Q: How does this 83-residue minibinder sit on its target, a putative pre-16S rRNA nuclease from Alphaproteobacteria?

Target: MIFEKVSELMRTFPKGSRLLGLDVGKKNIGIAISDLGLKIASPNSNLKRTKLKKDIESLEQIILDKNIGGLICGLPIKLDGSEGKACQSTRQFAKDVNAELSIGISFWDERLSTVAVERVLIQEANLSRQRRSQIVDKVAAVYILQSALDYLSSN

Starting design: NEIETLRKITDELFKYFKGDPEARLKAMIMMVLVNEILEAEEKIEEEEDDDDEEVEENEEYIEPLLKLLMKLIKKLLKKVENQ

Backbone model:
Amino acid sequence: MIFEKVSELMRTFPKGSRLLGLDVGKKNIGIAISDLGLKIASPNSNLKRTKLKKDIESLEQIILDKNIGGLICGLPIKLDGSEGKACQSTRQFAKDVNAELSIGISFWDERLSTVAVERVLIQEANLSRQRRSQIVDKVAAVYILQSALDYLSSN
Amino acid sequence: NEIETLRKITDELFKYFKGDPEARLKAMIMMVLVNEILEAEEKIEEEEDDDDEEVEENEEYIEPLLKLLMKLIKKLLKKVENQ
């Protein structure tokens, strides 16, 4: 099932499971994982996308291996609050996952994460573009999940 | 004196700068760097006897990440001192 709000996802969330945060990109999916207490997000992996079916199979393996009870997809909403093609792609990915896997999915507004992370990396390090991109994806996923976890702790 | 010490420092800085979005973002980057370094070190231990070229490649992968991690730690610690 797909929920617009994280609080709605939590109503059906299996006890003792973890949350997974996803930064869904064109070429990669950044993946972060919560602790069992749902307090702290940490980096998990960076999934290189190939075909949708294989992407979903890889995600299913993580869900099973890590006992994941719900997914939180970042929505790359524009700074003016509107949803463009990137948001539509993320929403479509969530629909495709929901069609194949029995897991709750919700969204989190991620307007500022990627640009800010990239700026710090360019400013502070002389890393290759490929290495920066992989780090940016992982940090973005952690940011998405941690922001959602902070919200859940406060409400 | 080890990457685990840097992990603890990273966690404390993340908590300290709870109300500072820029500092928290740097701490999140540090968390990812710690994880990347730990994963690379694990690969080195698995390969140490059989493949000197793979060990050398992983060490070259770690060095710039560790430099960045230390640079960010120093910046955040200096920010603590100035508050």

A: The binder's second helix lays Leu25, Met28, Ile29 and Val32 on a largely hydrophobic surface that includes target Pro43, Val117, Val120, Val139 and Tyr143. On either side, Arg24 forms a salt bridge with target Asp150, and Glu36 with target Lys138. The first helix brings Phe14 against target Gln146, while the third runs past target Glu124 and Arg131. All structures and binding outcomes here are computed estimates, not measurements.

Q: Call the best design so far the template, and take residues as the binder's unless marked as the target's. What comes of a round with glycine in place of Glu48 and alanine in place of Leu65?

A: The variant is less likely to bind, by the model. Loop position 48 makes no lasting contact either way. On the third helix, Leu65 grazes target Leu127, Arg131 and Ile135, whereas alanine only brushes the leucine. Thinner hydrophobic cover may be the cost, though glycine could also loosen the loop.

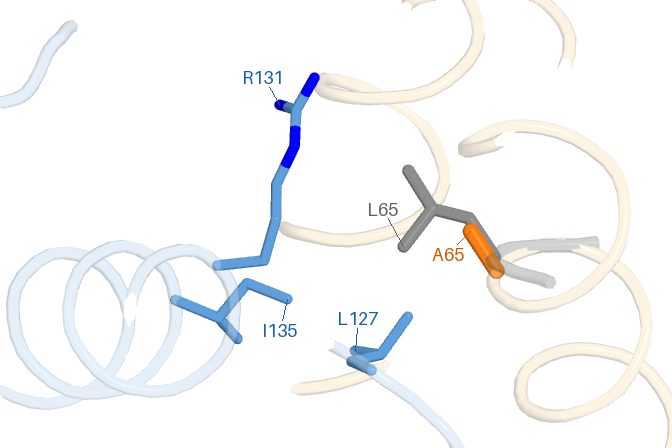
Alanine in place of Leu65 near target Leu127, Arg131 and Ile135, with the old side chain gray, the new one orange and target residues blue. Only one of the repeated predictions is pictured each time, with dashes for its possible hydrogen bonds; only those that persist from model to model count as bonds in the text.

Q: What about histidine in place of Phe14, phenylalanine in place of Arg24, methionine in place of Glu36 and lysine in place of Leu65?

A: Binding becomes far less likely, and the model cannot place this variant reliably. Its contacts are therefore unknown, but uncharged replacements cannot keep the salt bridges to target Asp150 and Lys138, which may be part of the trouble.

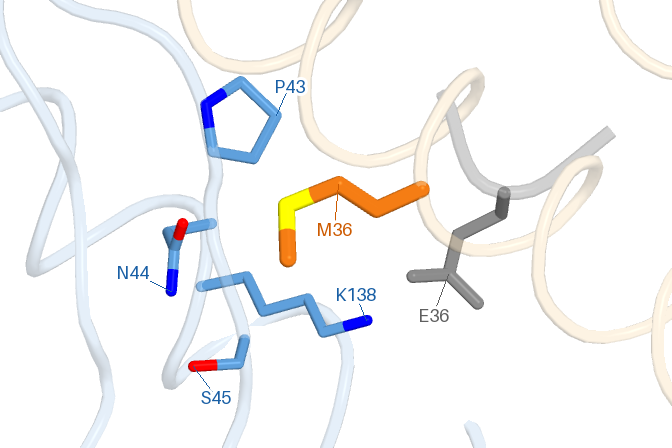
Methionine in place of Glu36, overlaid on the template's pose, near target Pro43, Asn44 and Lys138.

Q: And valine in place of Arg24, with alanine in place of Glu39?

A: By the model, this is much less likely to bind. Valine gives up the bridge to target Asp150, alanine loses Glu39's faint contact with target Asn44 and Lys138, and the binder shifts position. Removing charges from both ends of the second helix may leave it poorly anchored.

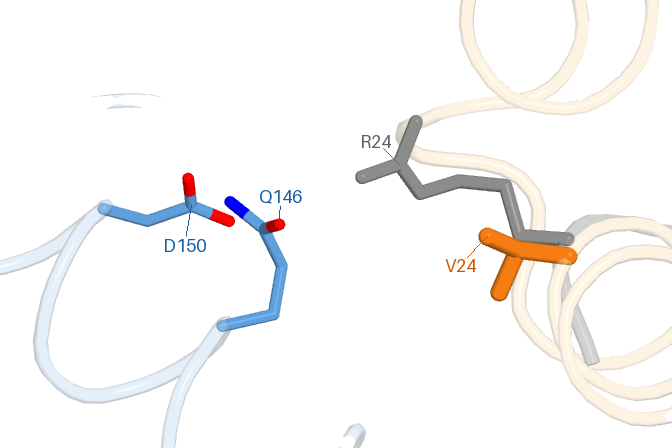
Valine in place of Arg24, beside target Gln146 and Asp150.

Q: How does tryptophan in place of Met31 fare with serine in place of Lys75?

A: The model makes binding far less likely. Met31, midway along the second helix, skims target Ala41 and Pro43, and tryptophan presses against that proline. Serine drops Lys75's packing and salt bridge with target Glu124. Either the bulky ring or the shortened side chain could be responsible.

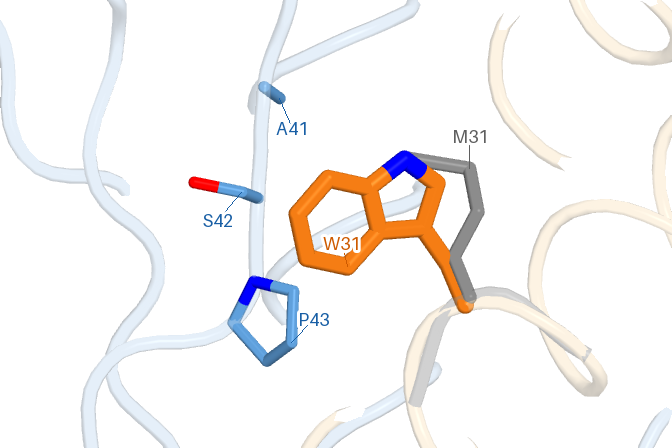
Tryptophan in place of Met31, by target Ala41, Ser42 and Pro43.

Q: What follows from leucine in place of Glu47 and threonine in place of Pro64?

A: This design is more likely to bind, by the model, and becomes the template. Position 47 stays off the interface. Pro64 only grazes target Leu127 and Arg131, while threonine rests against the leucine. Elsewhere, Val32 reaches target Ile135, and target Lys138 gains a hydrogen bond from Asn35 and a salt bridge from Glu39, although some packing on target Ala116 and Glu124 goes. Proline lacks the backbone hydrogen that helices use, so replacing it may let the third helix settle differently.

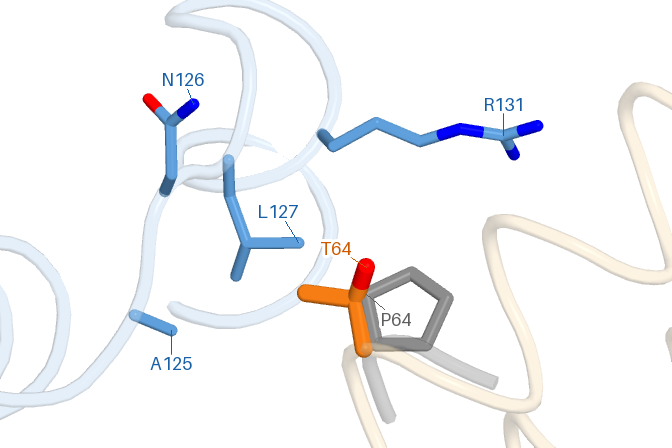
Threonine in place of Pro64, near target Asn126, Leu127 and Arg131.

Q: On that template, what about glutamate in place of Val32 and serine in place of Asn35?

A: It is much less likely to bind, and the model finds no dependable arrangement. Val32 normally nestles among target Pro43, Ile135, Lys138 and Val139, where burying a carboxylate is probably costly. Serine may also be too short to reproduce Asn35's hydrogen bond.

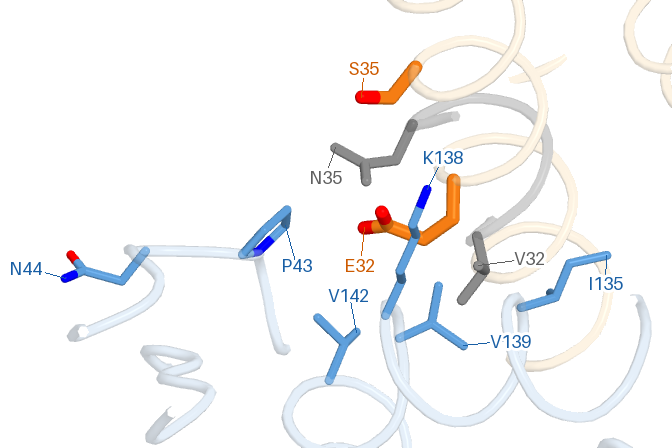
Glutamate in place of Val32 and serine in place of Asn35, among target Pro43, Ile135, Lys138 and Val139.

Q: And phenylalanine in place of Met31, with lysine in place of Leu68?

A: Binding is far less likely, by the model. In this template Met31 lies against target Ser42 and Pro43, and Leu68 against target Glu124 and Ala125. Both replacements make only glancing contacts, and Ile29 and Thr64 lose their packing on target Val117 and Leu127 respectively. That suggests a poorer fit across two helices.

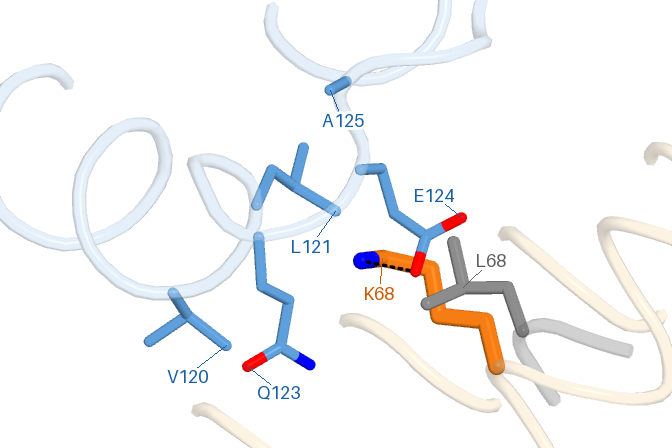
Lysine in place of Leu68, near target Leu121, Glu124 and Ala125.

Q: Suppose a round puts lysine in place of Arg24, leucine in place of Glu36, aspartate in place of Glu39 and arginine in place of Lys75?

A: The model finds that much less likely to bind. The three changes that preserve charge keep their salt bridges. Leucine trades Glu36's bridge to target Lys138 for packing on target Ile135, and Met28 slips off target Gln146. The missing acid is a plausible cause, though it is not tested alone.

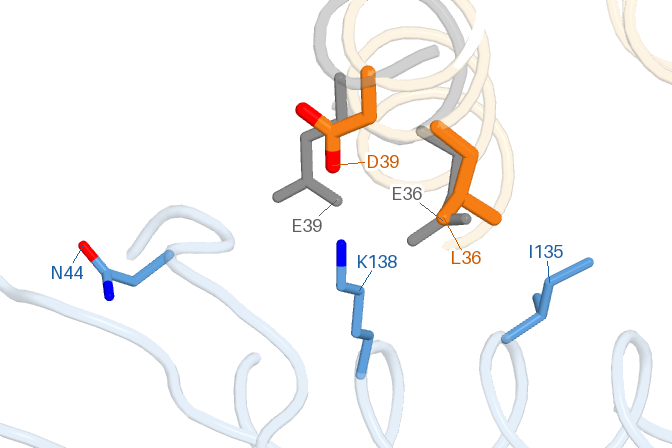
Leucine in place of Glu36 and aspartate in place of Glu39, by target Asn44, Ile135 and Lys138.

Q: What do tryptophan in place of Asn35 and phenylalanine in place of Leu65 do?

A: They leave the design less likely to bind, by the model. Tryptophan covers target Pro43 and Asn44 but forfeits the hydrogen bond to target Lys138. Phenylalanine keeps contact with target Leu127 and adds target Ile135, yet Tyr61 and Thr64 come away from that leucine. The larger rings may displace their neighbors.

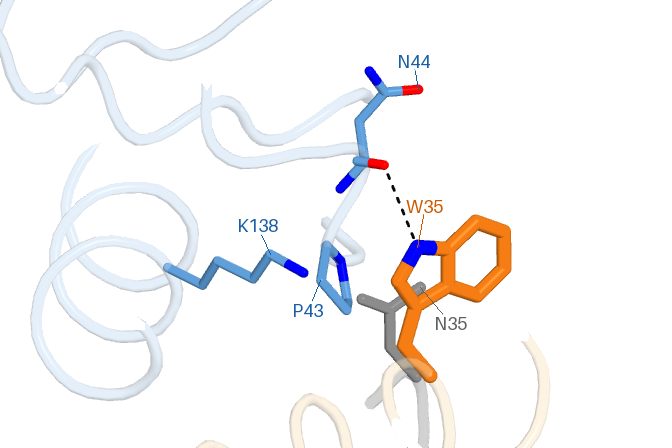
Tryptophan in place of Asn35, beside target Pro43, Asn44 and Lys138.

Q: How about glycine in place of Asn35, lysine in place of Glu39, phenylalanine in place of Leu72 and glutamine in place of Lys75?

A: In the model, binding is less likely. Glycine loses Asn35's contacts, and Lys39 sets a positive charge beside target Lys138, probably turning attraction into repulsion. Phenylalanine stays on target Val120 and also meets target Glu124, but that glutamate loses its bridge from position 75 and its backbone hydrogen bond from Lys71.

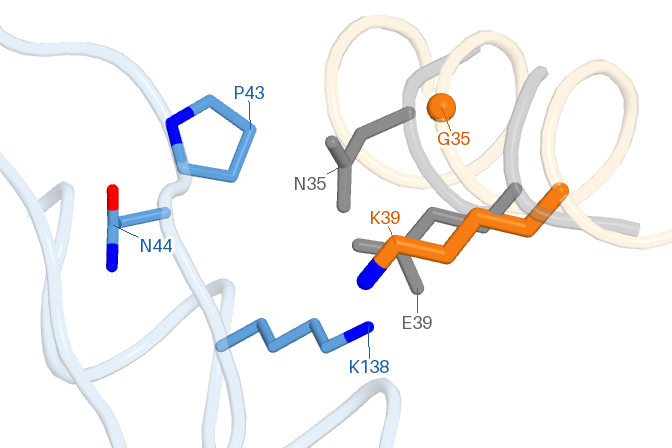
Lysine in place of Glu39 and glycine in place of Asn35, near target Pro43, Asn44 and Lys138.

Q: And tryptophan in place of Met31, paired with leucine in place of Lys75?

A: This pair is less likely to bind, by the model. Tryptophan leaves target Ser42 and Pro43 for target Val142, leucine makes no lasting contact, and Asn35 loses its hydrogen bond. Each variant with a ring at 31 fares worse, hinting that flexible methionine fits better, though another change always comes along.

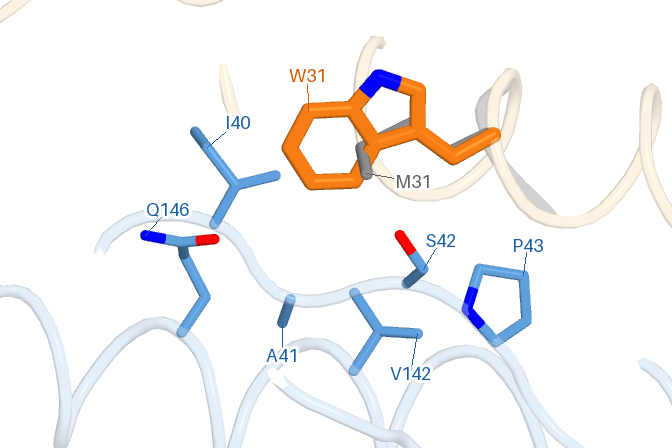
Tryptophan in place of Met31, among target Ser42, Pro43 and Val142.

Q: What happens with glycine in place of Asp49 and glutamate in place of Lys75?

A: The model rates it more likely to bind, so both changes enter the template. Loop position 49 has no stable contact before or after. The bridge from 75 to target Glu124 disappears, as does Lys71's hydrogen bond, while Leu68 moves from target Ala125 to target Leu121. Leucine against leucine may compensate, but the contacts do not clearly explain the gain.

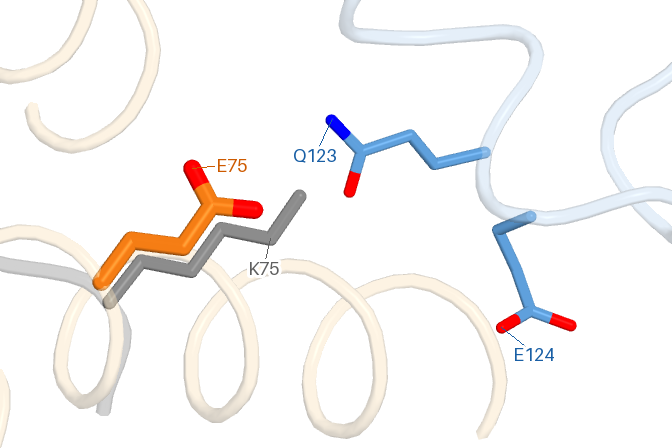
Glutamate in place of Lys75, near target Gln123 and Glu124.

Q: What about aspartate in place of Arg7, methionine in place of Asp11, asparagine in place of Arg24 and serine in place of Asp50?

A: Binding is more likely, by the model, and all four are carried forward. Positions 7 and 50 remain clear of the target. Unlike the aspartate, Met11 gives the first helix a hydrophobic contact with target Ile40. Asn24 lets go of target Asp150, but Lys18, in a loop, takes over the salt bridge. The added packing and the substitute bridge may together account for the result.

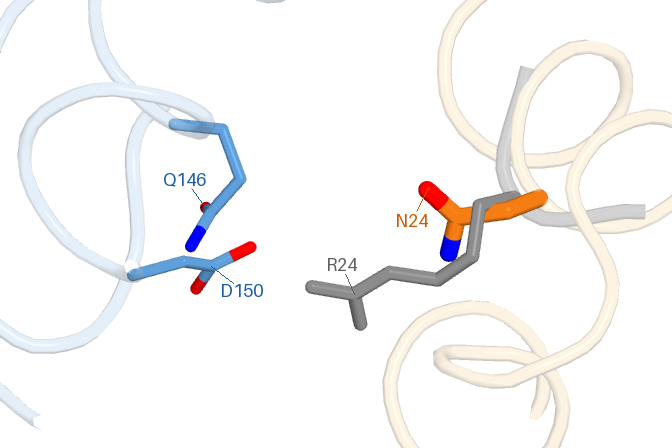
Asparagine in place of Arg24, beside target Gln146 and Asp150.

Q: And asparagine in place of Leu25, aspartate in place of Glu36, glutamine in place of Lys67 and arginine in place of Lys71?

A: By the model, that is less likely to bind. Leu25 sits against target Leu112 and Val117, whereas asparagine merely brushes target Tyr143, and Ile29 loses target Val139. Asp36 keeps the bridge to target Lys138. Arg71 gains one to target Glu124, while position 67 loses a faint touch there. With charge pairing preserved, lost hydrophobic packing seems the likelier cause.

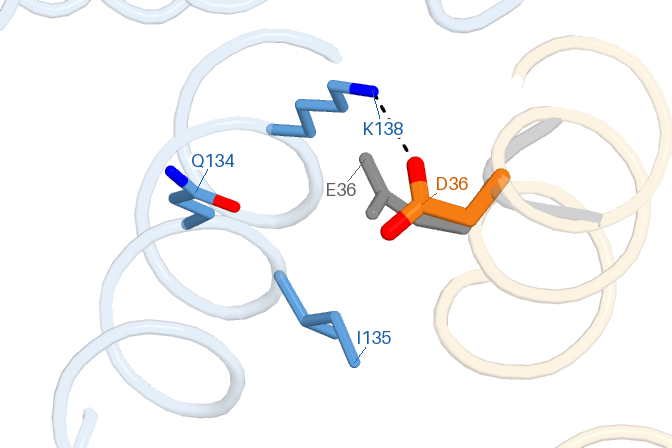
Aspartate in place of Glu36, by target Gln134, Ile135 and Lys138.

Q: How does serine in place of Asn1 do with glutamine in place of Asn35?

A: It is about as likely to bind, by the model, so the template stands. Position 1 stays out of contact. Glutamine retains asparagine's contacts with target Pro43 and Lys138, and its longer reach adds hydrogen bonds to the backbone of target Pro43 and Asn44. These may simply replace bonds to water.

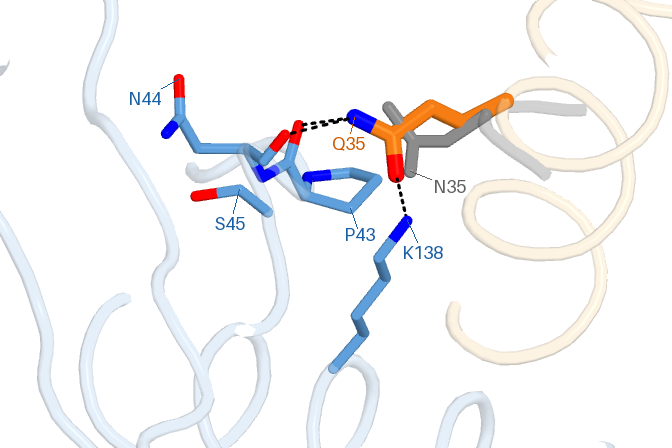
Glutamine in place of Asn35, near target Pro43, Asn44 and Lys138.

Q: What of tyrosine in place of Ile29 and leucine in place of Thr64?

A: The modelled likelihood of binding hardly moves, and neither is kept. Tyrosine holds target Val120 and Val139, exchanges target Val117 for target Leu121 and Ile135, and hydrogen-bonds to the backbone of target Ile122. Leu64 lacks threonine's contact with target Leu127, and packing shifts around Leu25, Met31 and Leu72. Gains and losses appear to cancel.

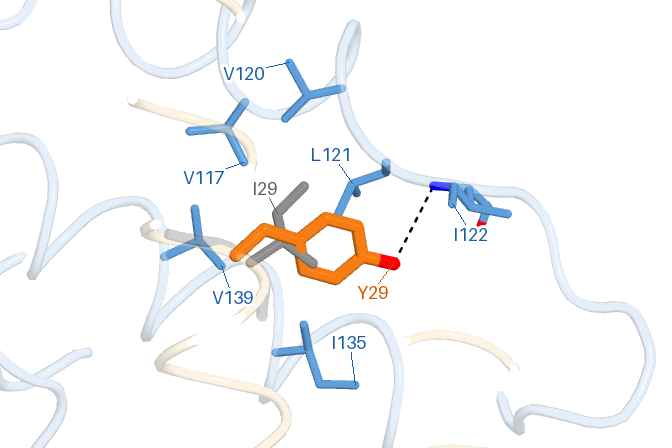
Tyrosine in place of Ile29, among target Val120, Leu121, Ile122, Ile135 and Val139.

Q: And arginine in place of Lys18, with aspartate in place of Glu39?

A: Binding is about equally likely, by the model, leaving the template unchanged. Arg18 still pairs with target Asp150 and Asp39 with target Lys138, suggesting that charge matters more than exact shape here.

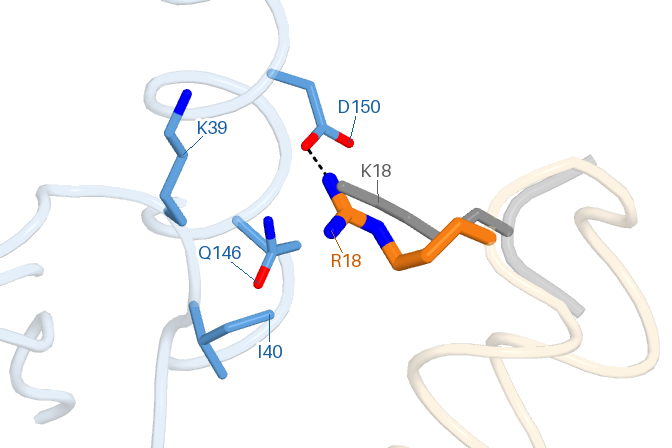
Arginine in place of Lys18, near target Ile40, Gln146 and Asp150.

Q: Which design comes out best overall?

A: It carries Asp7, Met11, Asn24, Leu47, Gly49, Ser50, Thr64 and Glu75. By the model, it is far more likely to bind than the starting design, and its interface is predicted with confidence.

Its sequence is: NEIETLDKITMELFKYFKGDPEANLKAMIMMVLVNEILEAEEKIEELEGSDDEEVEENEEYIETLLKLLMKLIKELLKKVENQ

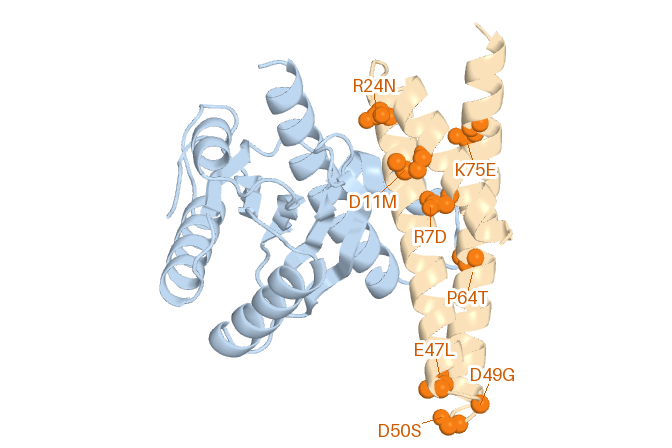
The whole final complex, with the target pale blue, the binder pale orange and side chains that differ from the start as orange spheres.

Q: So what does this target want from a binder?

A: The predictions favor a hydrophobic face on the second helix, with Leu25, Met28, Ile29, Met31 and Val32 covering target Pro43, Val117, Val120, Val139 and Tyr143. Beside it, target Lys138 is best met by acids at 36 and 39 and an amide at 35. Target Asp150 suits a positive partner, which can come from 18 or 24. At the flanks, the favored design sets Met11 and Phe14 on target Ile40, Tyr61 and Thr64 on target Leu127, and Leu68 and Leu72 on target Leu121 and Val120. A salt bridge to target Glu124 appears dispensable.

The predictions lean against polar or charged residues at 25, 32 and 68, aromatic rings at 31, proline at 64, and removing the acids around target Lys138. Because every round combines changes, each of these preferences remains an inference.